The target is a CID domain-containing protein from Meloidogyne.

Target sequence: MVSASEAAEEYRAVLSDLSRNDKTQINLLTILAEDYASYSSEIVGVIEETLYKCSVPLKIVMLYVIDSIVKNVQITGGYRELFAKKIVDMIVHVFKEVDIS

Starting antibody Fv, numbered sequentially along each chain: VH: EVQLQESGPSLVKPSQTLSLTCSVTGDSIARALLSWIRKFPGNKLEYMGYILTTGSTFYHPSLKSRISITRDTSKNQHYLQLSSVTTEDTATYYCANYFLTYWGEGTLVTVSA VL: DIVLTQSPATLSVTPGDSVSLSCRASQSIDDYLHWYQQKSHESPRLLIKYASELESGIPSRFSGSGSGTDFTLSINSVETEDFGMYFCQQRYDEPFTFGGGTKLEIK

Predicted structure:
């Protein structure tokens, strides 16, 4: 049985290997998000934390991860609703950080 | 840091099932995202498949009817089973992380009557 | 499956020579091409990711170039520890595939 903290740590570890807009790695992250749909709040938390902390080039890639999850995991986990609460702030953060770099 | 070690029989008879264990040590749950790769005589590499911590798998299409990759998270072990082997399955078998940045030492398995 | 064809099959060189190894893909794989080294009695080691990105800890005498279908691994001034097998791998589409390898050996 995988706990919520174990699911979050696995997702963080896989996410840490993402260094660019890599379609196969983003697909893997999407599959994991669907498989961990019962822990969707924790997965969204990992994605949010990583987006704010990661390097400027990766912030745009993190938006692609979110887009992939929202588009491809539509039935389970409630990801659309969870990200909807946060996405405007995330987008504003990304564009501000890209603009000042 | 992640360390990977393959183990299992070095000799398997044709038509039997090849069974290998990958033991994972180190400090990362990412050790649960493992791949199996094999190297044939003549230095040809084949990506066999992977397993996620959720149990979701990918298998090379040519192996899909014969391959099973499973895991035991309580033991930090992953298992490769390849059924109905022939001499063409003789190879060095490696486990590696999904991104192939960490590889085990490899174990030679010979399929011979 | 995406086929990767490596050439030459064997390169015989003297330490200090500079060499180039070729990898050609059966279809465009953008820059999703990675290079591995495997020395005798060792496991493969990642050298180059995404055609041209040098992996941390790899000597700067290694470099990679190419995109689409034609890729090159270059070694400037081969050292004795560089002899062994070199494989390219694509991770553009599953199944991920490797090239047949190039053996770099001492002349």
């Amino acid at each position: 049985m995988v706990s919520a903290s174990e699911a979050a740590e696995e997702y963080r570890a896989v996410l840490s290997d993402l260094s660019r807009n890599d379609k196969t790695q983003i697909n893997l992250l999407t599959i994991l998000a669907e498989d961990y749909a019962s822990y969707s709040s924790e997965i969204v938390g990992v994605i949010e934390e990583t987006l704010y902390k990661c390097s400027v080039p990766l912030k745009i890639v993190m938006l692609y991860v979110i887009d992939s999850i929202v588009k491809n995991v539509q039935i389970t986990g409630g990801y659309r609703e969870l990200f909807a609460k946060k996405i405007v702030d995330m987008i504003v953060h990304v564009f501000k950080e890209v603009d000042i770099s | 840091e992640v360390q990977l070690q393959e183990s299992g029989p070095s000799l398997v008879k044709p038509s039997q099932t090849l069974s290998l264990t990958c033991s994972v040590t180190g400090d990362s749950i990412a050790r649960a995202l493992l791949s199996w790769i094999r190297k044939f005589p003549g230095n040809k590499l084949e990506y066999m498949g992977y397993i996620l911590t959720t149990g979701s798998t990918f298998y090379h299409p040519s192996l899909k009817s014969r391959i099973s990759i499973t895991r035991d998270t309580s033991k930090n072990q992953h298992y490769l089973q390849l059924s109905s082997v022939t001499t063409e399955d003789t190879a060095t078998y490696y486990c590696a992380n999904y991104f192939l940045t960490y590889w085990g030492e490899g174990t030679l398995v010979t399929v011979s009557a | 499956d995406i086929v990767l064809t490596q050439s030459p099959a064997t390169l015989s060189v003297t330490p200090g020579d500079s060499v180039s190894l070729s990898c050609r893909a059966s279809q465009s794989i953008d820059d999703y091409l990675h290079w591995y080294q495997q020395k005798s009695h060792e496991s493969p080691r990642l050298l180059i990711k995404y055609a041209s990105e040098l992996e941390s800890g790899i000597p700067s005498r290694f470099s990679g170039s190419g995109s689409g279908t034609d890729f090159t691994l270059s070694i400037n001034s081969v050292e004795t520890e560089d002899f062994g097998m070199y494989f390219c791998q694509q991770r553009y589409d599953e199944p991920f595939t490797f090239g047949g390898g190039t053996k770099l050996e001492i002349k």

All structures and binding changes described here are computed predictions, not measurements.

## Trial 1

Does pairing heavy-chain L52→F with light-chain D31→E make a weaker or stronger partner for the target? Far weaker, the prediction says. In the starting design, heavy-chain L52 rests against target L28 and L32, and light-chain D31 forms a salt bridge with target R20. The variant has no reliable pose to compare. Both swaps add bulk, and either could upset the fit.

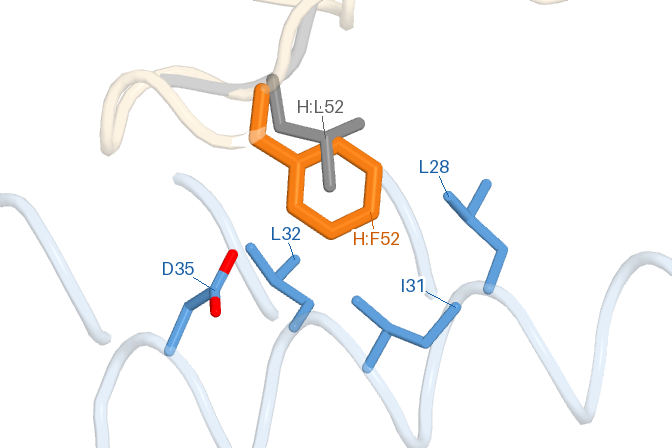
Heavy-chain L52→F near target L28, I31, L32 and D35, with the old side chain gray, the new one orange and target residues blue. These views use one predicted model apiece and draw its polar contacts as dashes; some don't hold up in repeat predictions, and the text doesn't count them.

## Trial 2

Do heavy-chain I29→N and light-chain D31→Q favour binding or disfavour it? They are predicted to disfavour it strongly. I29, in CDR-H1, lies along target E6, E9 and E10. The swaps remove its nonpolar surface and the charge facing target R20, but without a trustworthy pose, neither loss can be singled out.

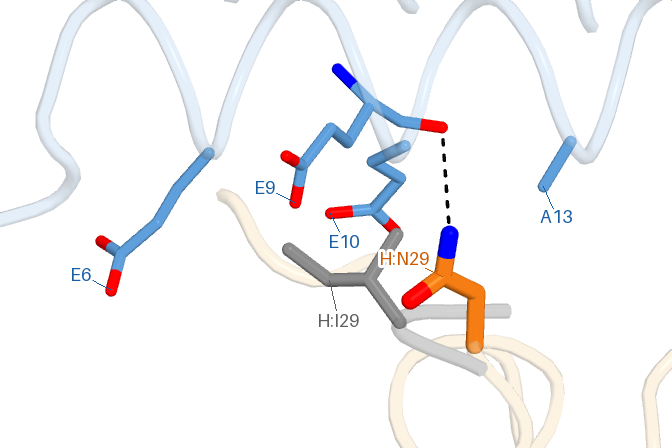
Heavy-chain I29→N beside target E6, E9, E10 and A13.

## Trial 3

Do heavy-chain Y98→F and light-chain D93→Q compromise binding? Yes, severely, in the model. F98, in CDR-H3, still meets target L28 but lacks tyrosine's hydroxyl. Neutral Q93 gives up the salt bridge to target K23, and light-chain Y92 loses its backbone hydrogen bond there. The visible losses centre on K23, though the missing hydroxyl may also matter.

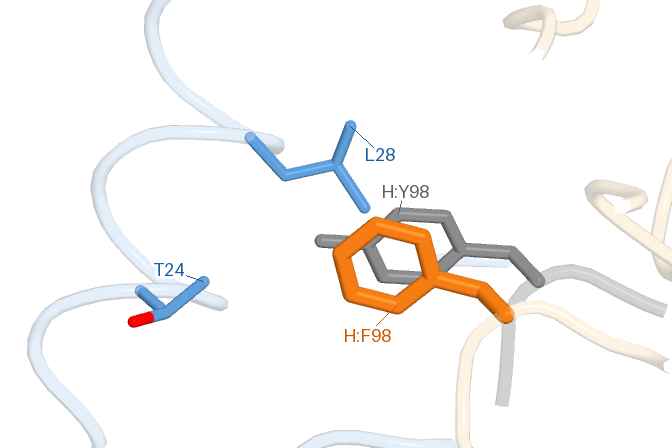
Heavy-chain Y98→F with target T24 and L28.

## Trial 4

Does light-chain Y50→Q make the association less stable? Yes, it is predicted to be far less stable. Y50, in CDR-L2, presses against target R20 and D22 and hydrogen-bonds to D22. The variant finds no convincing pose. Glutamine can also hydrogen-bond, so tyrosine's broad ring and reach probably matter at this target loop.

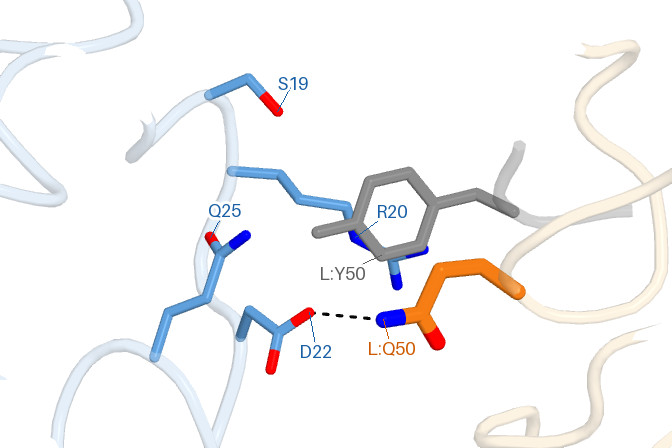
Light-chain Y50→Q among target S19, R20, D22 and Q25.

## Trial 5

If we introduce heavy-chain I29→P and A30→T, should we expect improvement? Yes, better binding is expected. Position 29 trades target E6 and E10 for A13 while keeping E9, and T30 settles against A13, which alanine only grazed. Heavy-chain T53 loses its hydrogen bond to target Y36. Proline may stiffen the loop while threonine fills space against the helix. Both swaps enter the incumbent, the best design so far.

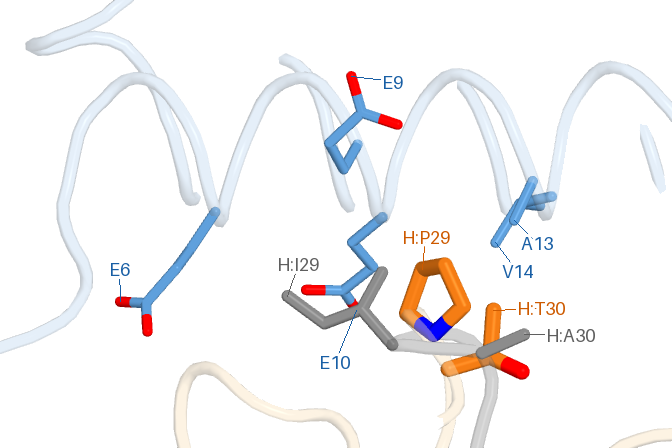
Heavy-chain I29→P and A30→T along target E6, E9, E10, A13 and V14.

## Trial 6

Is the variant with heavy-chain T54→Y and light-chain D93→E a weaker or stronger partner? Apparently neither, by prediction. Y54, in CDR-H2, gives up a hydrogen bond to target D35, stays against D35 and Y36, and reaches V2. E93 loses the salt bridge to target K23 and merely brushes T24. Light-chain Y32 also loses its K23 contacts, and Y92 its hydrogen bond there. These bonds may be dispensable, or the new packing may offset them. The incumbent stays.

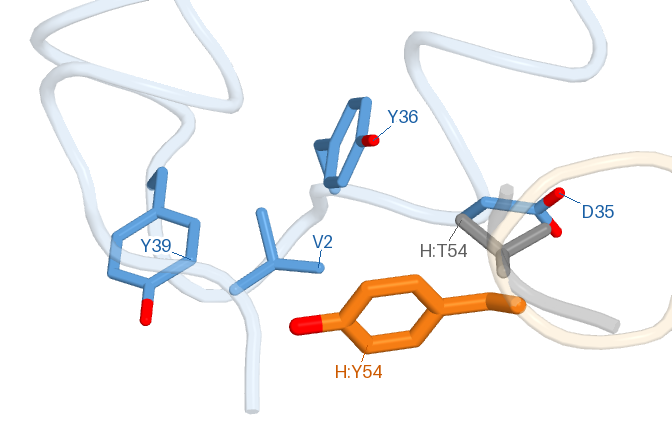
Heavy-chain T54→Y near target V2, D35, Y36 and Y39.

## Trial 7

Does heavy-chain P29→V favour binding or disfavour it? The model says it disfavours it. Valine keeps target A13 but loses E9. Elsewhere, heavy-chain L33 gains contact with target V14 and T53 regains its bond to Y36, while light-chain E53 loses a salt bridge with target R20. Since T30 is unchanged, proline itself appears useful, perhaps by setting the loop's shape.

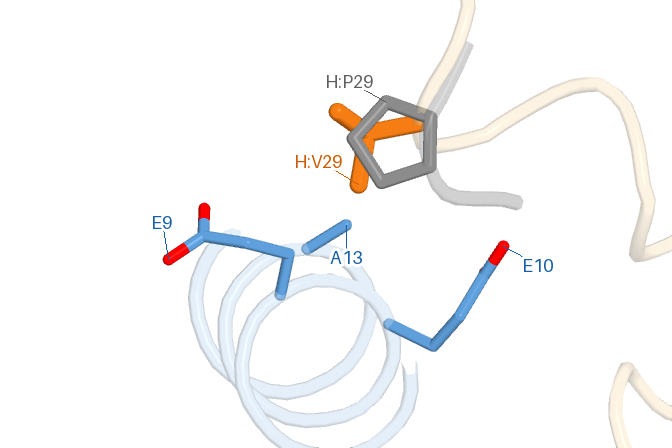
Heavy-chain P29→V beside target E9, E10 and A13.

## Trial 8

Does light-chain Y92→M compromise binding? Yes, predicted binding falls. M92, in CDR-L3, keeps a backbone hydrogen bond to target T24 but loses both the bond and the packing with K23. Light-chain Y32 also leaves K23, gaining contact with R20. Trial 6 tolerated similar losses but kept Y92 against K23, which suggests that a flat ring suits lysine's long carbon chain.

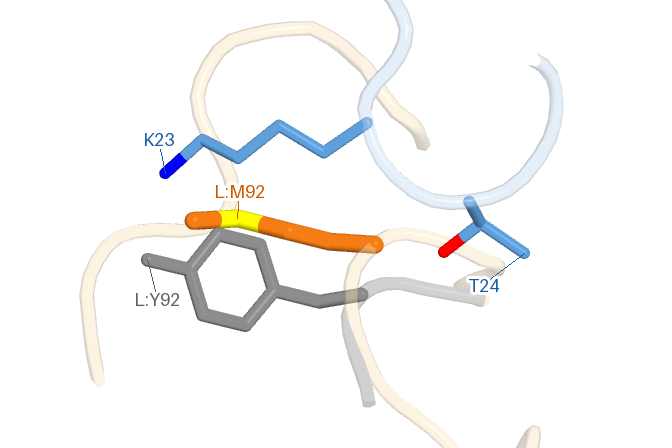
Light-chain Y92→M with target K23 and T24.

## Trial 9

Does light-chain Y32→I make the association less stable? No, it is computed to become more stable. Tyrosine, in CDR-L1, hydrogen-bonds to the backbone of target N21 and K23 and lies against D22 and K23. Isoleucine keeps only D22. Light-chain Y92 and D93 lose their hydrogen bond and salt bridge to K23, while D31 gains packing against R20. A smaller side chain may let this loop seat better, though the contacts alone hardly explain the gain. I32 joins the incumbent.

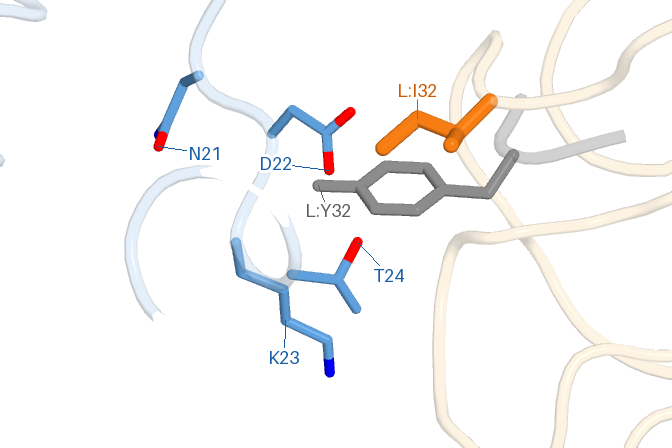
Light-chain Y32→I beside target N21, D22, K23 and T24.

## Trial 10

Should we expect heavy-chain T53→V to improve the binder? No, expect a steep decline. Valine touches target E10 and Y36 but cannot make threonine's hydrogen bond to E10. The two side chains are nearly the same shape, which points to the hydroxyl: a methyl in its place probably leaves the glutamate's charge poorly satisfied.

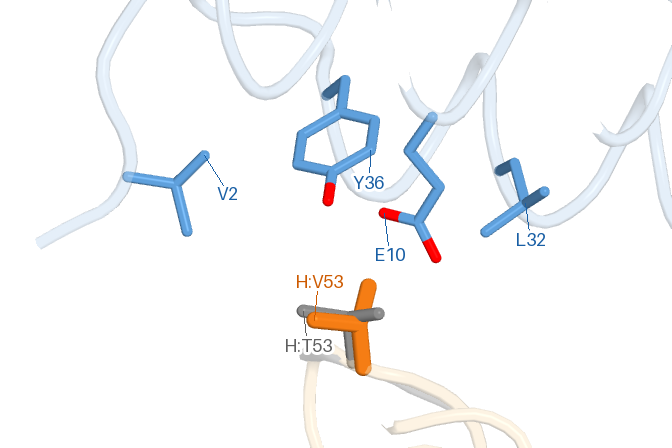
Heavy-chain T53→V among target V2, E10, L32 and Y36.

## Trial 11

Do heavy-chain T54→Y and light-chain D31→E make a weaker or stronger partner? Neither, the model suggests, so the incumbent stays. Y54 again exchanges the hydrogen bond to target D35 for contact with V2. E31 keeps both the packing and the salt bridge with target R20. Either acid seems to serve, which casts suspicion on heavy-chain L52→F in trial 1, although the background has since changed.

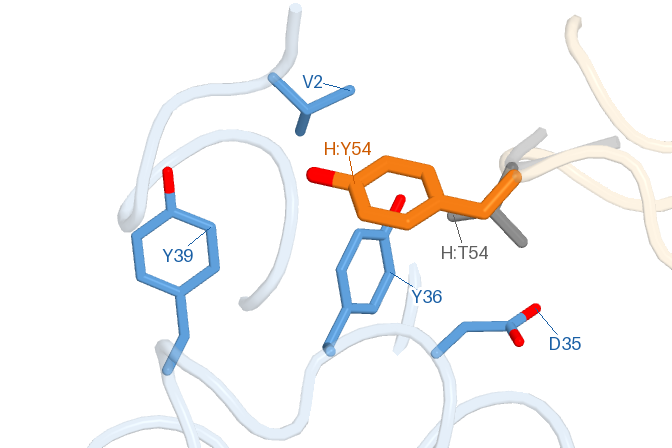
Heavy-chain T54→Y with target V2, D35, Y36 and Y39.

## Trial 12

Do heavy-chain Y98→V and light-chain Y50→R favour binding or disfavour it? They heavily disfavour it in the prediction, and no dependable pose emerges. Valine may be too short to reach target L28, while arginine puts a positive charge where tyrosine lay against target R20. Either could be responsible.

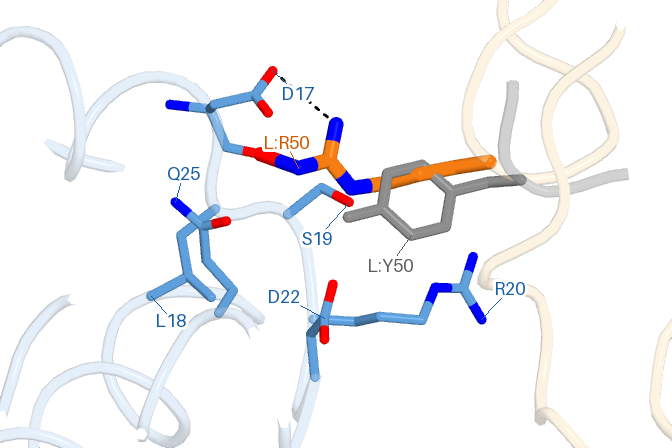
Light-chain Y50→R near target D17, L18, S19, R20, D22 and Q25.

## Trial 13

Do heavy-chain S56→W and Y98→W compromise binding? Yes, modelled binding drops sharply. W56 replaces a hydrogen bond to target D35 with contact to I31, and W98 adds target Q25 to L28. Meanwhile, heavy-chain P29 loses target E9 and F99 loses V14. The two large rings may push neighbouring loops out of place, but their effects cannot be separated.

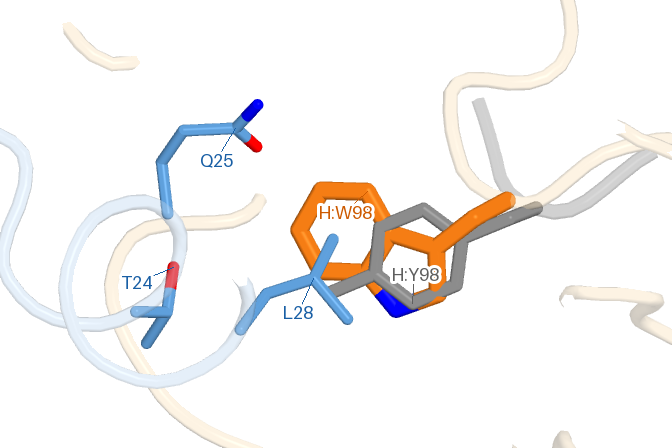
Heavy-chain Y98→W beside target T24, Q25 and L28.

## Trial 14

Do heavy-chain A32→N and T54→M make the association less stable? No, greater stability is predicted. Heavy-chain position 32 makes no lasting target contact before or after. M54 drops the hydrogen bond to target D35 and lies across V2, D35 and Y36, while heavy-chain L33 gains target E10. Tyrosine at 54 reached the same residues without benefit, so flexible methionine may fit better, or N32 may help indirectly. Both swaps pass into the incumbent.

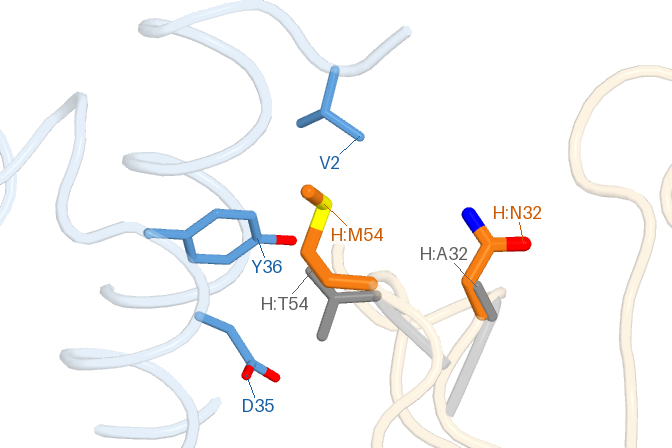
Heavy-chain T54→M and A32→N, with target V2, D35 and Y36.

## Trial 15

If we introduce light-chain I32→L, should we expect improvement? No, expect no meaningful change. Leucine rests on target D22 just as isoleucine does, suggesting that moderate size and nonpolar character matter more than branching. The incumbent keeps I32.

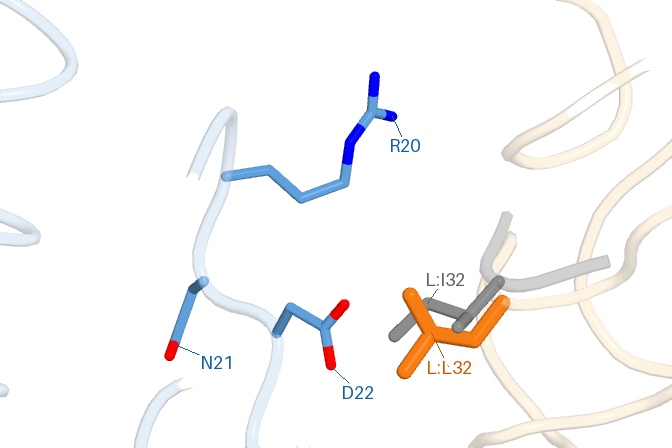
Light-chain I32→L near target R20, N21 and D22.

## Trial 16

Is the variant with heavy-chain M54→R and light-chain I32→Y a weaker or stronger partner? Weaker, according to the model. R54 stays against target D35 and Y36 and hydrogen-bonds to the D35 backbone, but loses V2 and forms no salt bridge. Y32 keeps target D22 and regains its bond to the N21 backbone, while light-chain D31 loses its packing on R20. Undoing trial 9 could explain the decline, so arginine's share is uncertain.

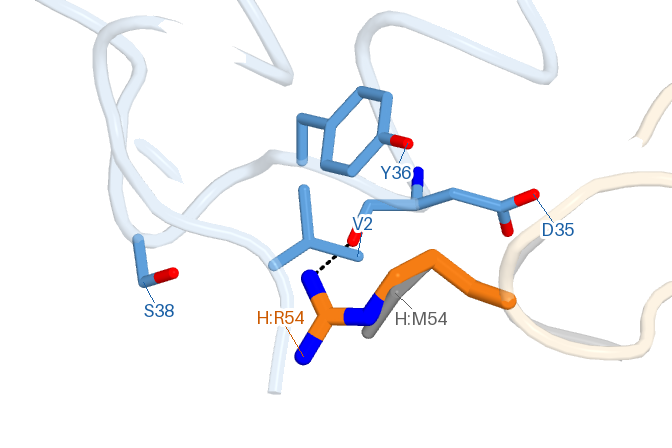
Heavy-chain M54→R among target V2, D35, Y36 and S38.

## What the predictions favour

The best design overall comes from trial 14 and is predicted to bind far better than the start. It carries heavy-chain I29→P, A30→T, A32→N and T54→M, plus light-chain Y32→I.

Final sequence: VH: EVQLQESGPSLVKPSQTLSLTCSVTGDSPTRNLLSWIRKFPGNKLEYMGYILTMGSTFYHPSLKSRISITRDTSKNQHYLQLSSVTTEDTATYYCANYFLTYWGEGTLVTVSA VL: DIVLTQSPATLSVTPGDSVSLSCRASQSIDDILHWYQQKSHESPRLLIKYASELESGIPSRFSGSGSGTDFTLSINSVETEDFGMYFCQQRYDEPFTFGGGTKLEIK

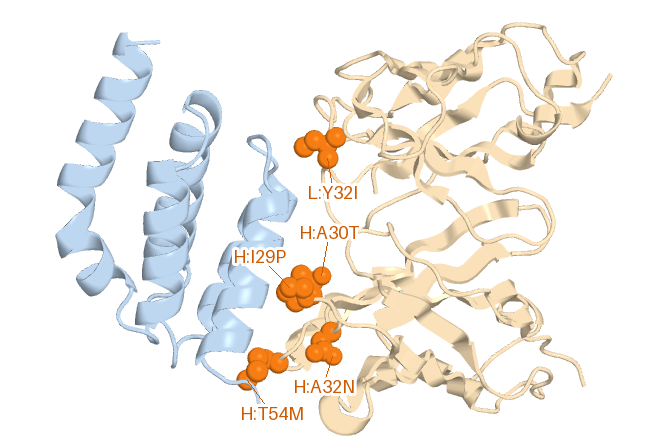
The final complex, with the target pale blue, the binder pale orange and side chains that differ from the start as orange spheres.

Against the target's helices, the predictions favour heavy-chain proline at 29 by E9 and A13, a hydroxyl at 53 for E10, and methionine at 54 across V2, D35 and Y36, the last tested only alongside N32. They also favour keeping heavy-chain L52 and Y98 on target L28, and S56 bonded to D35, although these were changed only in pairs.

Around target R20 to T24, they favour light-chain tyrosines at 50 and 92, an acid at 31 facing R20, and isoleucine or leucine at 32 against D22. The salt bridge to target K23 appears dispensable.

Avoid removing the hydroxyl at heavy-chain 53 or the rings at light-chain 50 and 92, and be wary of extra bulk at heavy-chain 52, 56 and 98. Extra hydrogen bonds are no guarantee either: every predicted improvement here gives up at least one.